# Nanobody design against a Brevundimonas STAS/SEC14 domain protein

The target is a STAS/SEC14 domain-containing protein from Brevundimonas, and the sequence used may represent a single domain.

Target sequence: MSDAPLPSGISDAPTAIRRLPGPRPDLLIFEVDARIHTADMAWMGATVSQAMEAFDRIDILLLIRRFEGATPGALFEPTALKAEAASILGVRRYVVVGAPAWAEAAITLGGWLSPVESQTFDAAEEIQARAWIDRP

Its binding site is a largely hydrophobic surface formed by helices, strands and loops.

Starting nanobody (VHH): DVQLQESGGGLVQAGGSLRLSCAASGSDSGFVAMGWWRQAPGKEREFVARIALFGGTALADSVKGRFTISIDSAENTLALQMNRLKPEDTAVYYCFAVNERSYWGQGTQVTVSS

Structure prediction before any mutation:
């Protein structure tokens, strides 16, 4: 149990997922570089939900640096699942960079998020991915 | 090393319900997806339901509205709630989990009688 309640917001960034600075506030850039635990997904879900409350539509760029999957608890984390359900109306574009081939189909937002424009890119194609998500 | 064990199968009357569980054992394993497949006698194994990291849940058309995939309060126990069961749902149900390898359970028999 953490002793650090966080009303000021940013001091308890999760270990597997971090948010990177981006060129605009309605583009959320996340970096993944470890096995994803329940707390990582809860934090990401809350972050996405807050952004969807602040903006009409948002974009999400997911940068996979090291992919070791997620614990079963993380897959079913309820804050993240709620954010994913809301994404059909609140997310415009979703881009994944660097997912291993075996993970790509599972990592992309599936058919119930069909209005969301999504694309995958190889790790070497990060520049192309950033251009794609910023296209008019 | 990951091991998957299904439970909760059995015989049920048409219209009834069953809840399958899948316990995952093995420390340090991460997954990108978990779910359920089934195999009826003489037929190929068929997709039933899955949850995927960043991809939410998906169910086969034949079970939508009747089956729900979830996790029990223990983080390592995947569940499949099966309602309004039909004789066509009779099959061996397999739990699966995926990372760079695929893992399958031994299967649990579900038999739905008329």
């Amino acid at each position: 149990m953490s002793d650090a309640p966080l009303p000021s917001g940013i001091s308890d960034a999760p270990t597997a997922i971090r948010r990177l600075p981006g060129p605009r506030p309605d583009l959320l850039i996340f970096e993944v570089d470890a096995r994803i635990h329940t707390a990582d997904m809860a934090w990401m879900g809350a972050t996405v939900s807050q952004a969807m409350e602040a903006f009409d539509r948002i974009d999400i760029l997911l940068l996979i640096r090291r992919f070791e999957g997620a614990t079963p608890g993380a897959l079913f984390e309820p804050t993240a699942l709620k954010a994913e359900a809301a994404s059909i109306l609140g997310v415009r574009r979703y881009v994944v960079v660097g997912a291993p081939a075996w993970a790509e189909a599972a990592i992309t937002l599936g058919g119930w998020l069909s209005p969301v424009e999504s694309q995958t890119f190889d790790a070497a194609e990060e520049i192309q991915a950033r251009a794609w998500i910023d296209r008019p | 090393d990951v091991q998957l064990q299904e439970s909760g199968g059995g015989l049920v009357q048409a219209g009834g319900s069953l809840r399958l569980s899948c316990a995952a054992s093995g420390s340090d394993s991460g997954f990108v997806a978990m779910g359920w497949w089934r195999q009826a006698p003489g037929k190929e194994r068929e997709f039933v339901a899955r949850i995927a990291l960043f991809g939410g849940t998906a169910l086969a058309d034949s079970v939508k509205g009747r089956f729900t995939i979830s996790i029990d309060s223990a983080e390592n126990t995947l569940a499949l709630q099966m309602n309004r069961l039909k004789p066509e749902d009779t099959a061996v149900y397999y739990c699966f989990a995926v990372n760079e390898r695929s893992y399958w359970g031994q299967g649990t028999q579900v038999t739905v009688s008329s």

Numbering is sequential along each chain and follows no antibody scheme. At the outset, the binder's CDR2 places L53 and F54 against target I36 and M41, CDR1 meets the target loop around A70 and P72, and CDR3 rests on target W102. All structures and effects on binding are computed, not measured. Each trial modifies the incumbent, the best design so far, and is compared with it.

## CDR2, CDR1 and the surface around target M41 and L75

Trial 1 makes the CDR2 substitution I51L, and predicted binding is essentially unchanged. Isoleucine lies against target L75, F76 and L81, whereas leucine keeps only F76. In the binder's framework, S70 picks up a contact with target F76 as L78 gives one up. The starting design remains the incumbent.

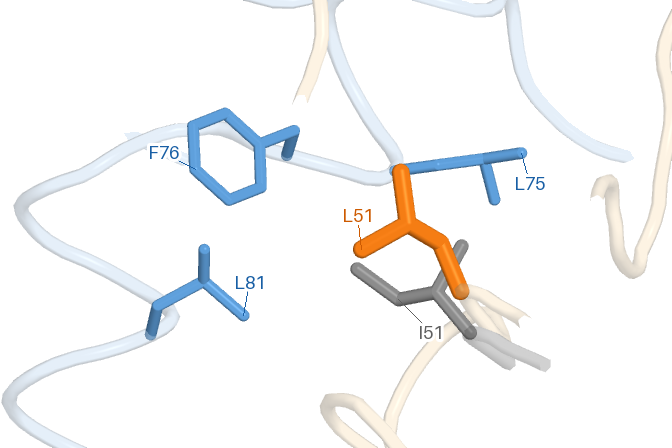
I51L beside target L75, F76 and L81, with the old side chain in gray, the new one in orange and target residues in blue. Here and below, any dashes link polar atoms that lie close in one sampled model; the discussion ignores those that don't recur across predictions.

Trial 2 introduces F54N in CDR2, and predicted affinity is far lower. Phenylalanine nestles among target I36, M41, M44, L62 and I107, while the asparagine variant cannot be placed reliably. A small polar amide probably cannot replace an aromatic ring in such nonpolar surroundings, and F54 stays.

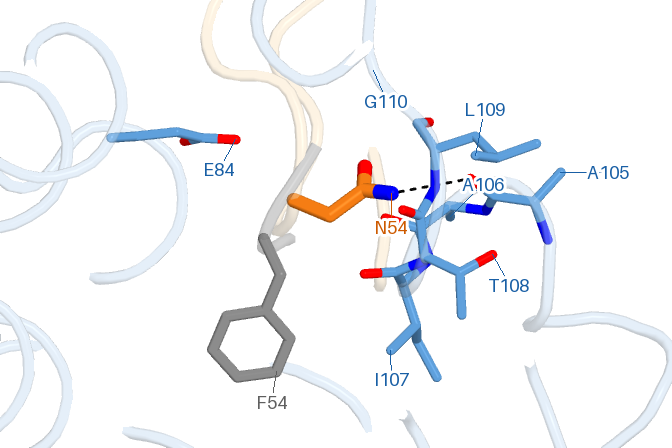
F54N, shown with target E84 and the stretch from A105 to G110.

Trial 3 pairs S29Q with A33V in CDR1 and outperforms the incumbent in silico. Binder position 29 grazes target R35 and T71 before and after, with glutamine also brushing A70 and P72. The faint contact at binder position 33 moves from target L75 to A106, and binder D28 loses its backbone hydrogen bond to target R35. These contacts do not explain the gain, but both substitutions are carried forward.

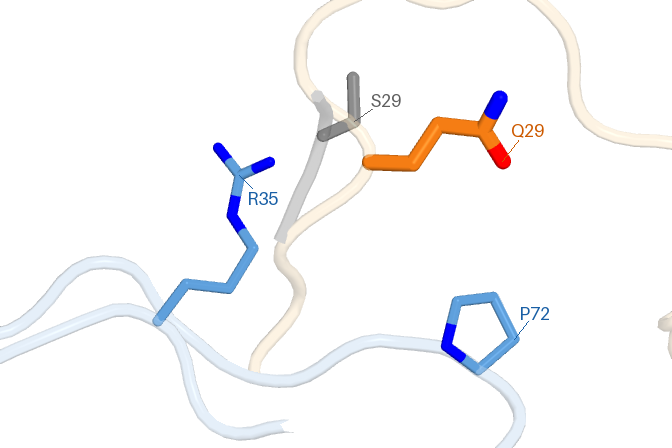
S29Q near target R35 and P72.

Trial 4 combines I51M and L53Y in CDR2 and ranks far lower. In the incumbent, I51 meets target L75, F76 and L81, and L53 sits among target M41, F67, A70 and L75. The variant has no dependable pose and is dropped. Tyrosine may be too bulky or polar for that space, though its effect cannot be separated from methionine's.

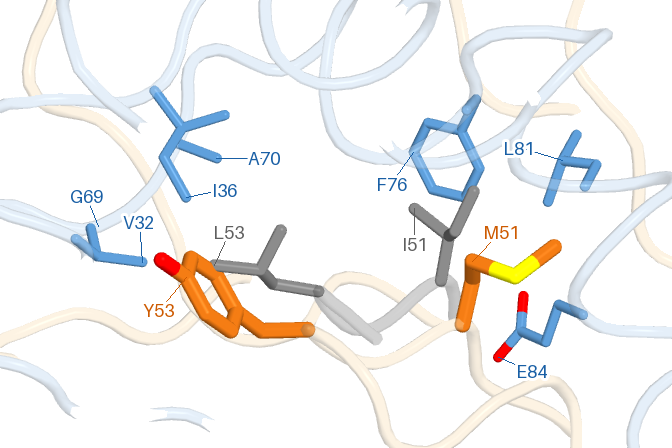
L53Y and I51M, with target residues including I36, A70, F76 and L81.

In trial 5, the CDR2 substitutions R50W and L53A make predicted binding much weaker. Binder R50 only skims target G110 beforehand, while binder L53 is well surrounded, and the variant's position is uncertain. Alanine plausibly leaves a hydrophobic gap, but exchanging a flexible, charged arginine for tryptophan could also contribute. Neither is kept.

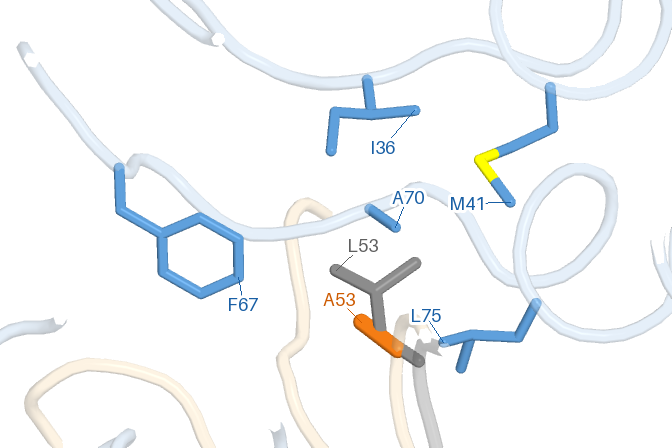
L53A among target I36, M41, F67, A70 and L75.

Trial 6, with R50L and A52V in CDR2, underperforms by a wide margin in silico and is discarded. The original residues make only glancing contact with target G110 and L75, respectively, and the variant yields no trustworthy pose. The contacts leave the loss unexplained, although a branched valine might crowd the binder's loop.

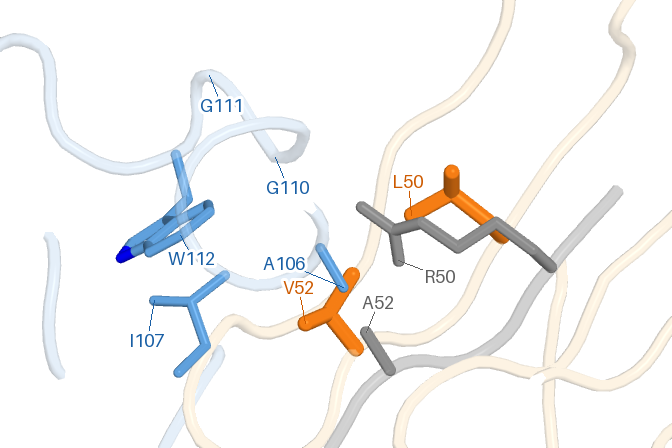
A52V and R50L, with target A106, I107, G110, G111 and W112.

## The target's A70–F76 loop and W102–G111 stretch

Trial 7 places F31P in CDR1, and predicted affinity is higher. Phenylalanine lies against target P72 and shares a backbone hydrogen bond with target A70. With proline the pose shifts: P31 rests on target L75 and F76, and binder G30 takes over the bond to A70. Binder D28 regains its bond to target R35, and binder V33 replaces V32 against target A106, while binder M34 and I51 loosen from target P72 and L75, respectively. Proline's constrained ring may favor a loop shape that fits this surface. The variant becomes the incumbent.

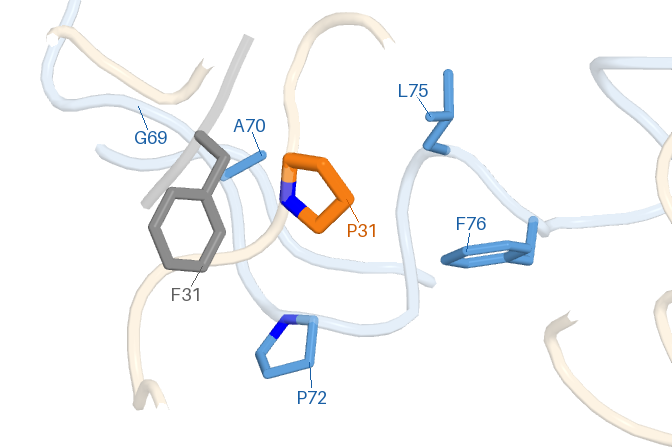
F31P beside target G69, A70, P72, L75 and F76.

Trial 8 tests R50Y alone, and the design ranks lower. In the current incumbent, R50 touches target L109 and hydrogen-bonds to the backbone of target I107, L109 and G111. Tyrosine bonds instead to the backbone of target A106 and G110 and lies against A106 and L109, while binder W37 and F47 lose contact with target L109 and G110, respectively. Arginine is retained, and its several hydrogen-bond donors probably suit the carbonyls at this helix end better than a hydroxyl does.

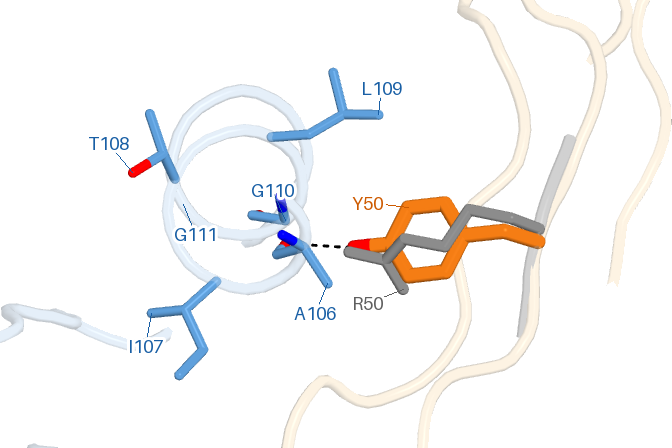
R50Y alongside target residues A106 through G111.

Trial 9 shortens a CDR3 side chain with E100D, leaving predicted affinity about level. Both acidic residues lean on target W102, so the extra reach of glutamate appears unimportant. The incumbent keeps E100.

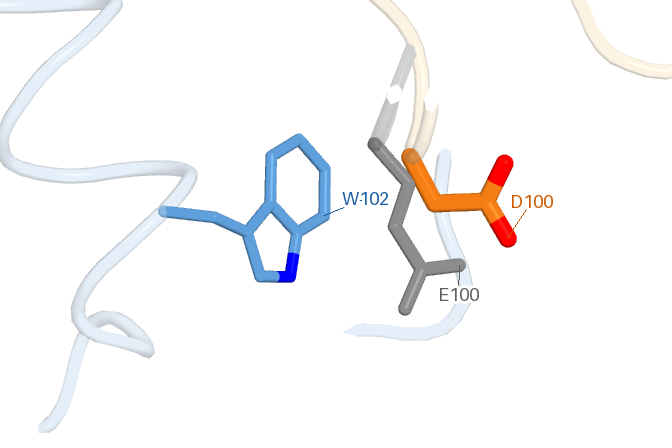
E100D next to target W102.

Trial 10 brings together G30R in CDR1 and L53W in CDR2, and predicted binding is far weaker. In the incumbent, G30 bonds to the backbone of target A70, and L53 fits against target M41, A74 and L75. No reliable pose emerges for the variant, which is set aside. Both substitutions add considerable bulk where the chains are close, so either could obstruct the fit.

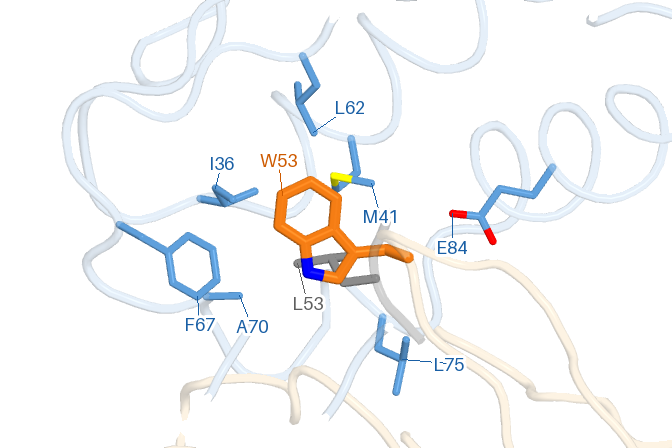
L53W laid onto the earlier design's pose, with target residues including M41, F67, A70 and L75.

With G30T in CDR1 and N99L in CDR3, trial 11 ranks far below the incumbent. Threonine preserves the backbone bond to target A70 and adds contact with target A70, T71 and P72, while binder position 99 scarcely reaches target W102 in either form. Binder L53 gains target F67, but binder P31, I71 and S73 lose their contacts with target L75, L81 and P78, respectively. A side chain at position 30 may disturb the neighboring fit, although this pair does not isolate it. Neither substitution is adopted.

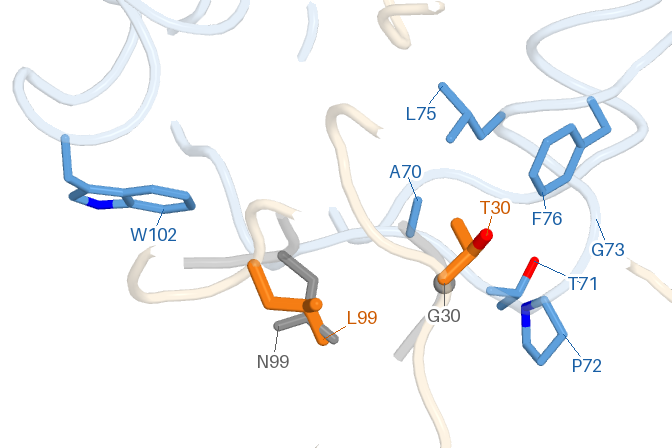
G30T and N99L, with target residues including A70, T71, P72 and W102.

Trial 12 reverses an earlier substitution with V33A and performs about equally in silico. Valine contacts target A106 and I107, whereas alanine only brushes target L75 and A106, and binder I51 settles against target L81. Valine therefore seems dispensable here, though the pose has shifted since trial 3 and that gain cannot simply be assigned to S29Q. V33 stays in the incumbent.

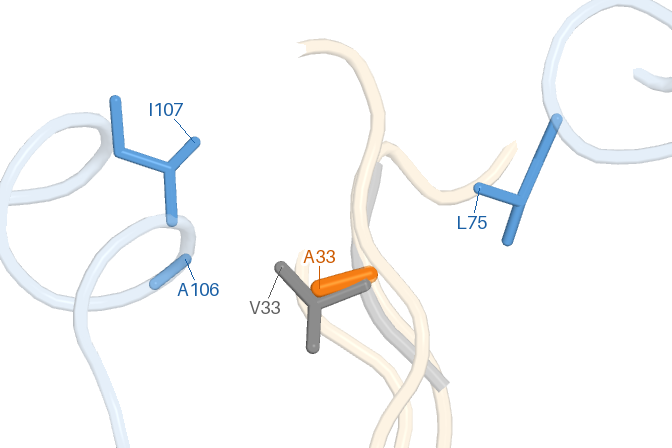
V33A near target L75, A106 and I107.

## Contacts around target R35, L75–E84 and W102

Trial 13 joins D28S in CDR1 to I51W in CDR2, and predicted affinity is much lower. Serine keeps the backbone hydrogen bond to target R35. Tryptophan turns light contact with target L75 and L81 into close packing, reaches target E84 and bonds to the backbone of L75. However, binder L53 loses target A74 and binder F96 loses target L109. The large ring may gain its contacts at the expense of the wider fit, though losing aspartate's charge could matter too. The pair is dropped.

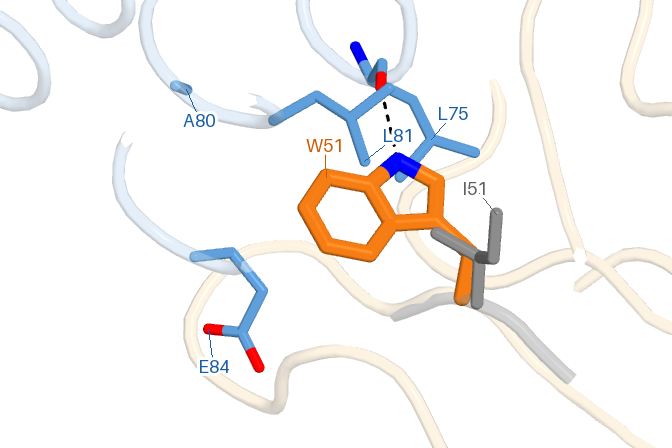
I51W with target L75, A80, L81 and E84.

Trial 14 applies D28E and N99L, with no appreciable change in rank, and the incumbent stands. Glutamate preserves the negative charge and the backbone bond to target R35, and leucine remains at the fringe of target W102. Binder I51 gains contact with target L75 as binder E100 leaves target W102. The tolerance of N99L here suggests that G30T is the main liability in trial 11.

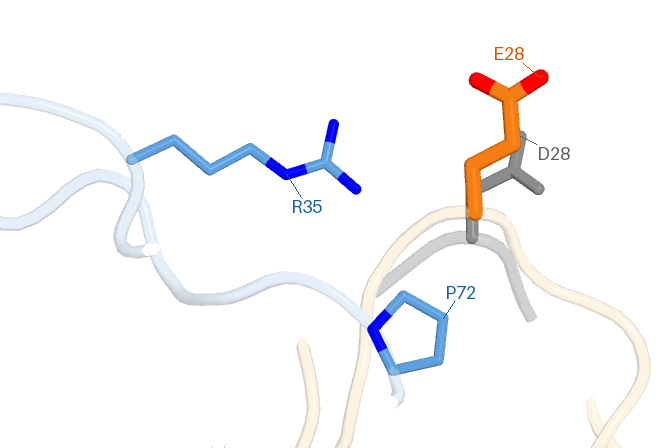
D28E near target R35 and P72.

Trial 15 makes P31N in CDR1 and underperforms heavily in silico. Proline's close contact with target L75 and F76 gives way to a faint touch on target A70 and L75. Binder S73 also loses its hydrogen bond to the backbone of target F76 and its contact with target P78. Asparagine probably offers neither the rigidity nor the nonpolar surface of proline, which is retained.

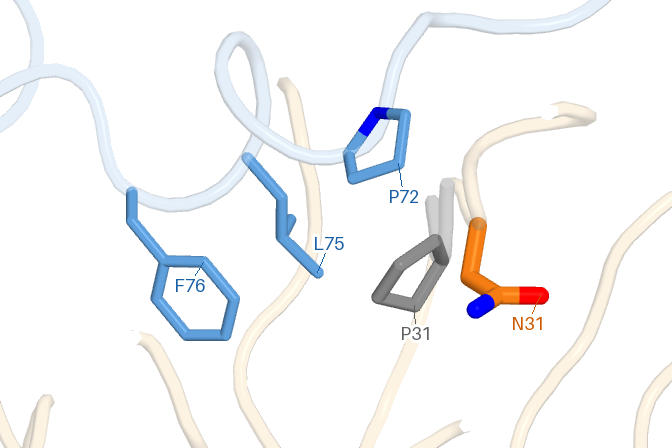
P31N beside target P72, L75 and F76.

Trial 16 combines I51L in CDR2 with V98I in CDR3, and predicted binding is stronger. Leucine sits firmly against target L75 and L81, which its predecessor only grazes, and binder S73 gains packing against target F76. I98 meets target W102 and A106, as valine does, with a slightly larger hydrophobic side chain. I51L alone is neutral in trial 1, but in a different background, so neither substitution earns sole credit. Both are kept.

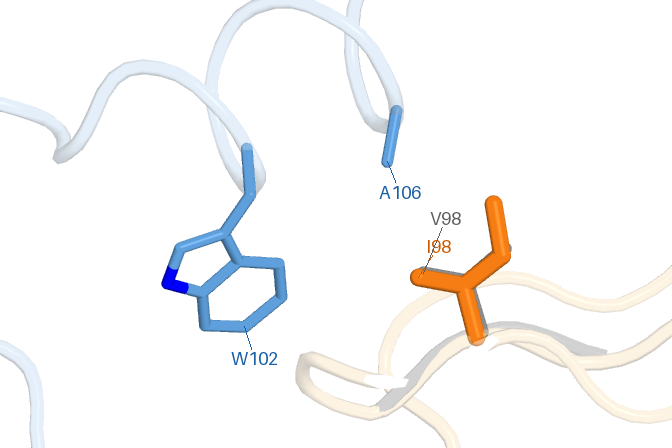
V98I against target W102 and A106.

## The whole interface

The best design is that of trial 16, carrying S29Q, F31P, A33V, I51L and V98I. It ranks far higher than the starting nanobody, and its interface is predicted with confidence.

Final sequence: DVQLQESGGGLVQAGGSLRLSCAASGSDQGPVVMGWWRQAPGKEREFVARLALFGGTALADSVKGRFTISIDSAENTLALQMNRLKPEDTAVYYCFAINERSYWGQGTQVTVSS

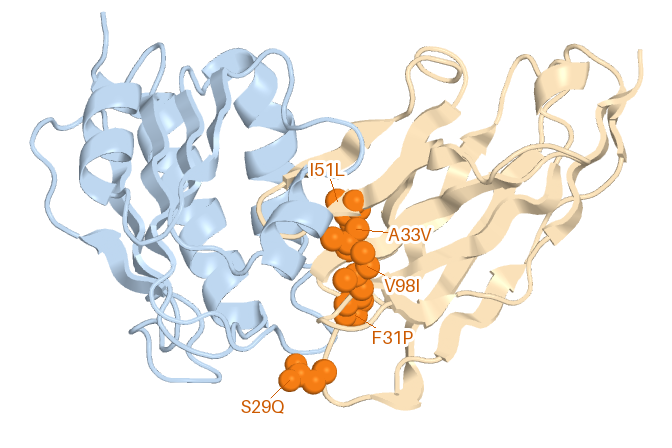
The final complex, with the target in pale blue, the binder in pale orange and side chains that differ from the start as orange spheres.

The predictions favor a closely fitted, hydrophobic CDR2. Aromatic F54 sits among target I17, I36, M41, M44 and L62, while medium aliphatic residues at binder positions 51 and 53 cover target M41, F67, L75 and L81. Arginine is preferred at binder position 50, where it bonds to the target backbone at I107, L109 and G111.

In CDR1, they favor glycine at 30, bonded to target A70, and proline at 31, against target L75 and F76. In CDR3, an aliphatic residue at 98 covers target W102 and A106. Binder positions 28, 33 and 100 tolerate the conservative changes tried.

The clearest things to avoid, by these predictions, are polar asparagine at binder positions 31 and 54 and replacement of binder R50. A side chain at 30, greater bulk at 52, methionine or tryptophan at 51, and a much larger or smaller residue at 53 also look unfavorable, although that evidence comes only from paired substitutions.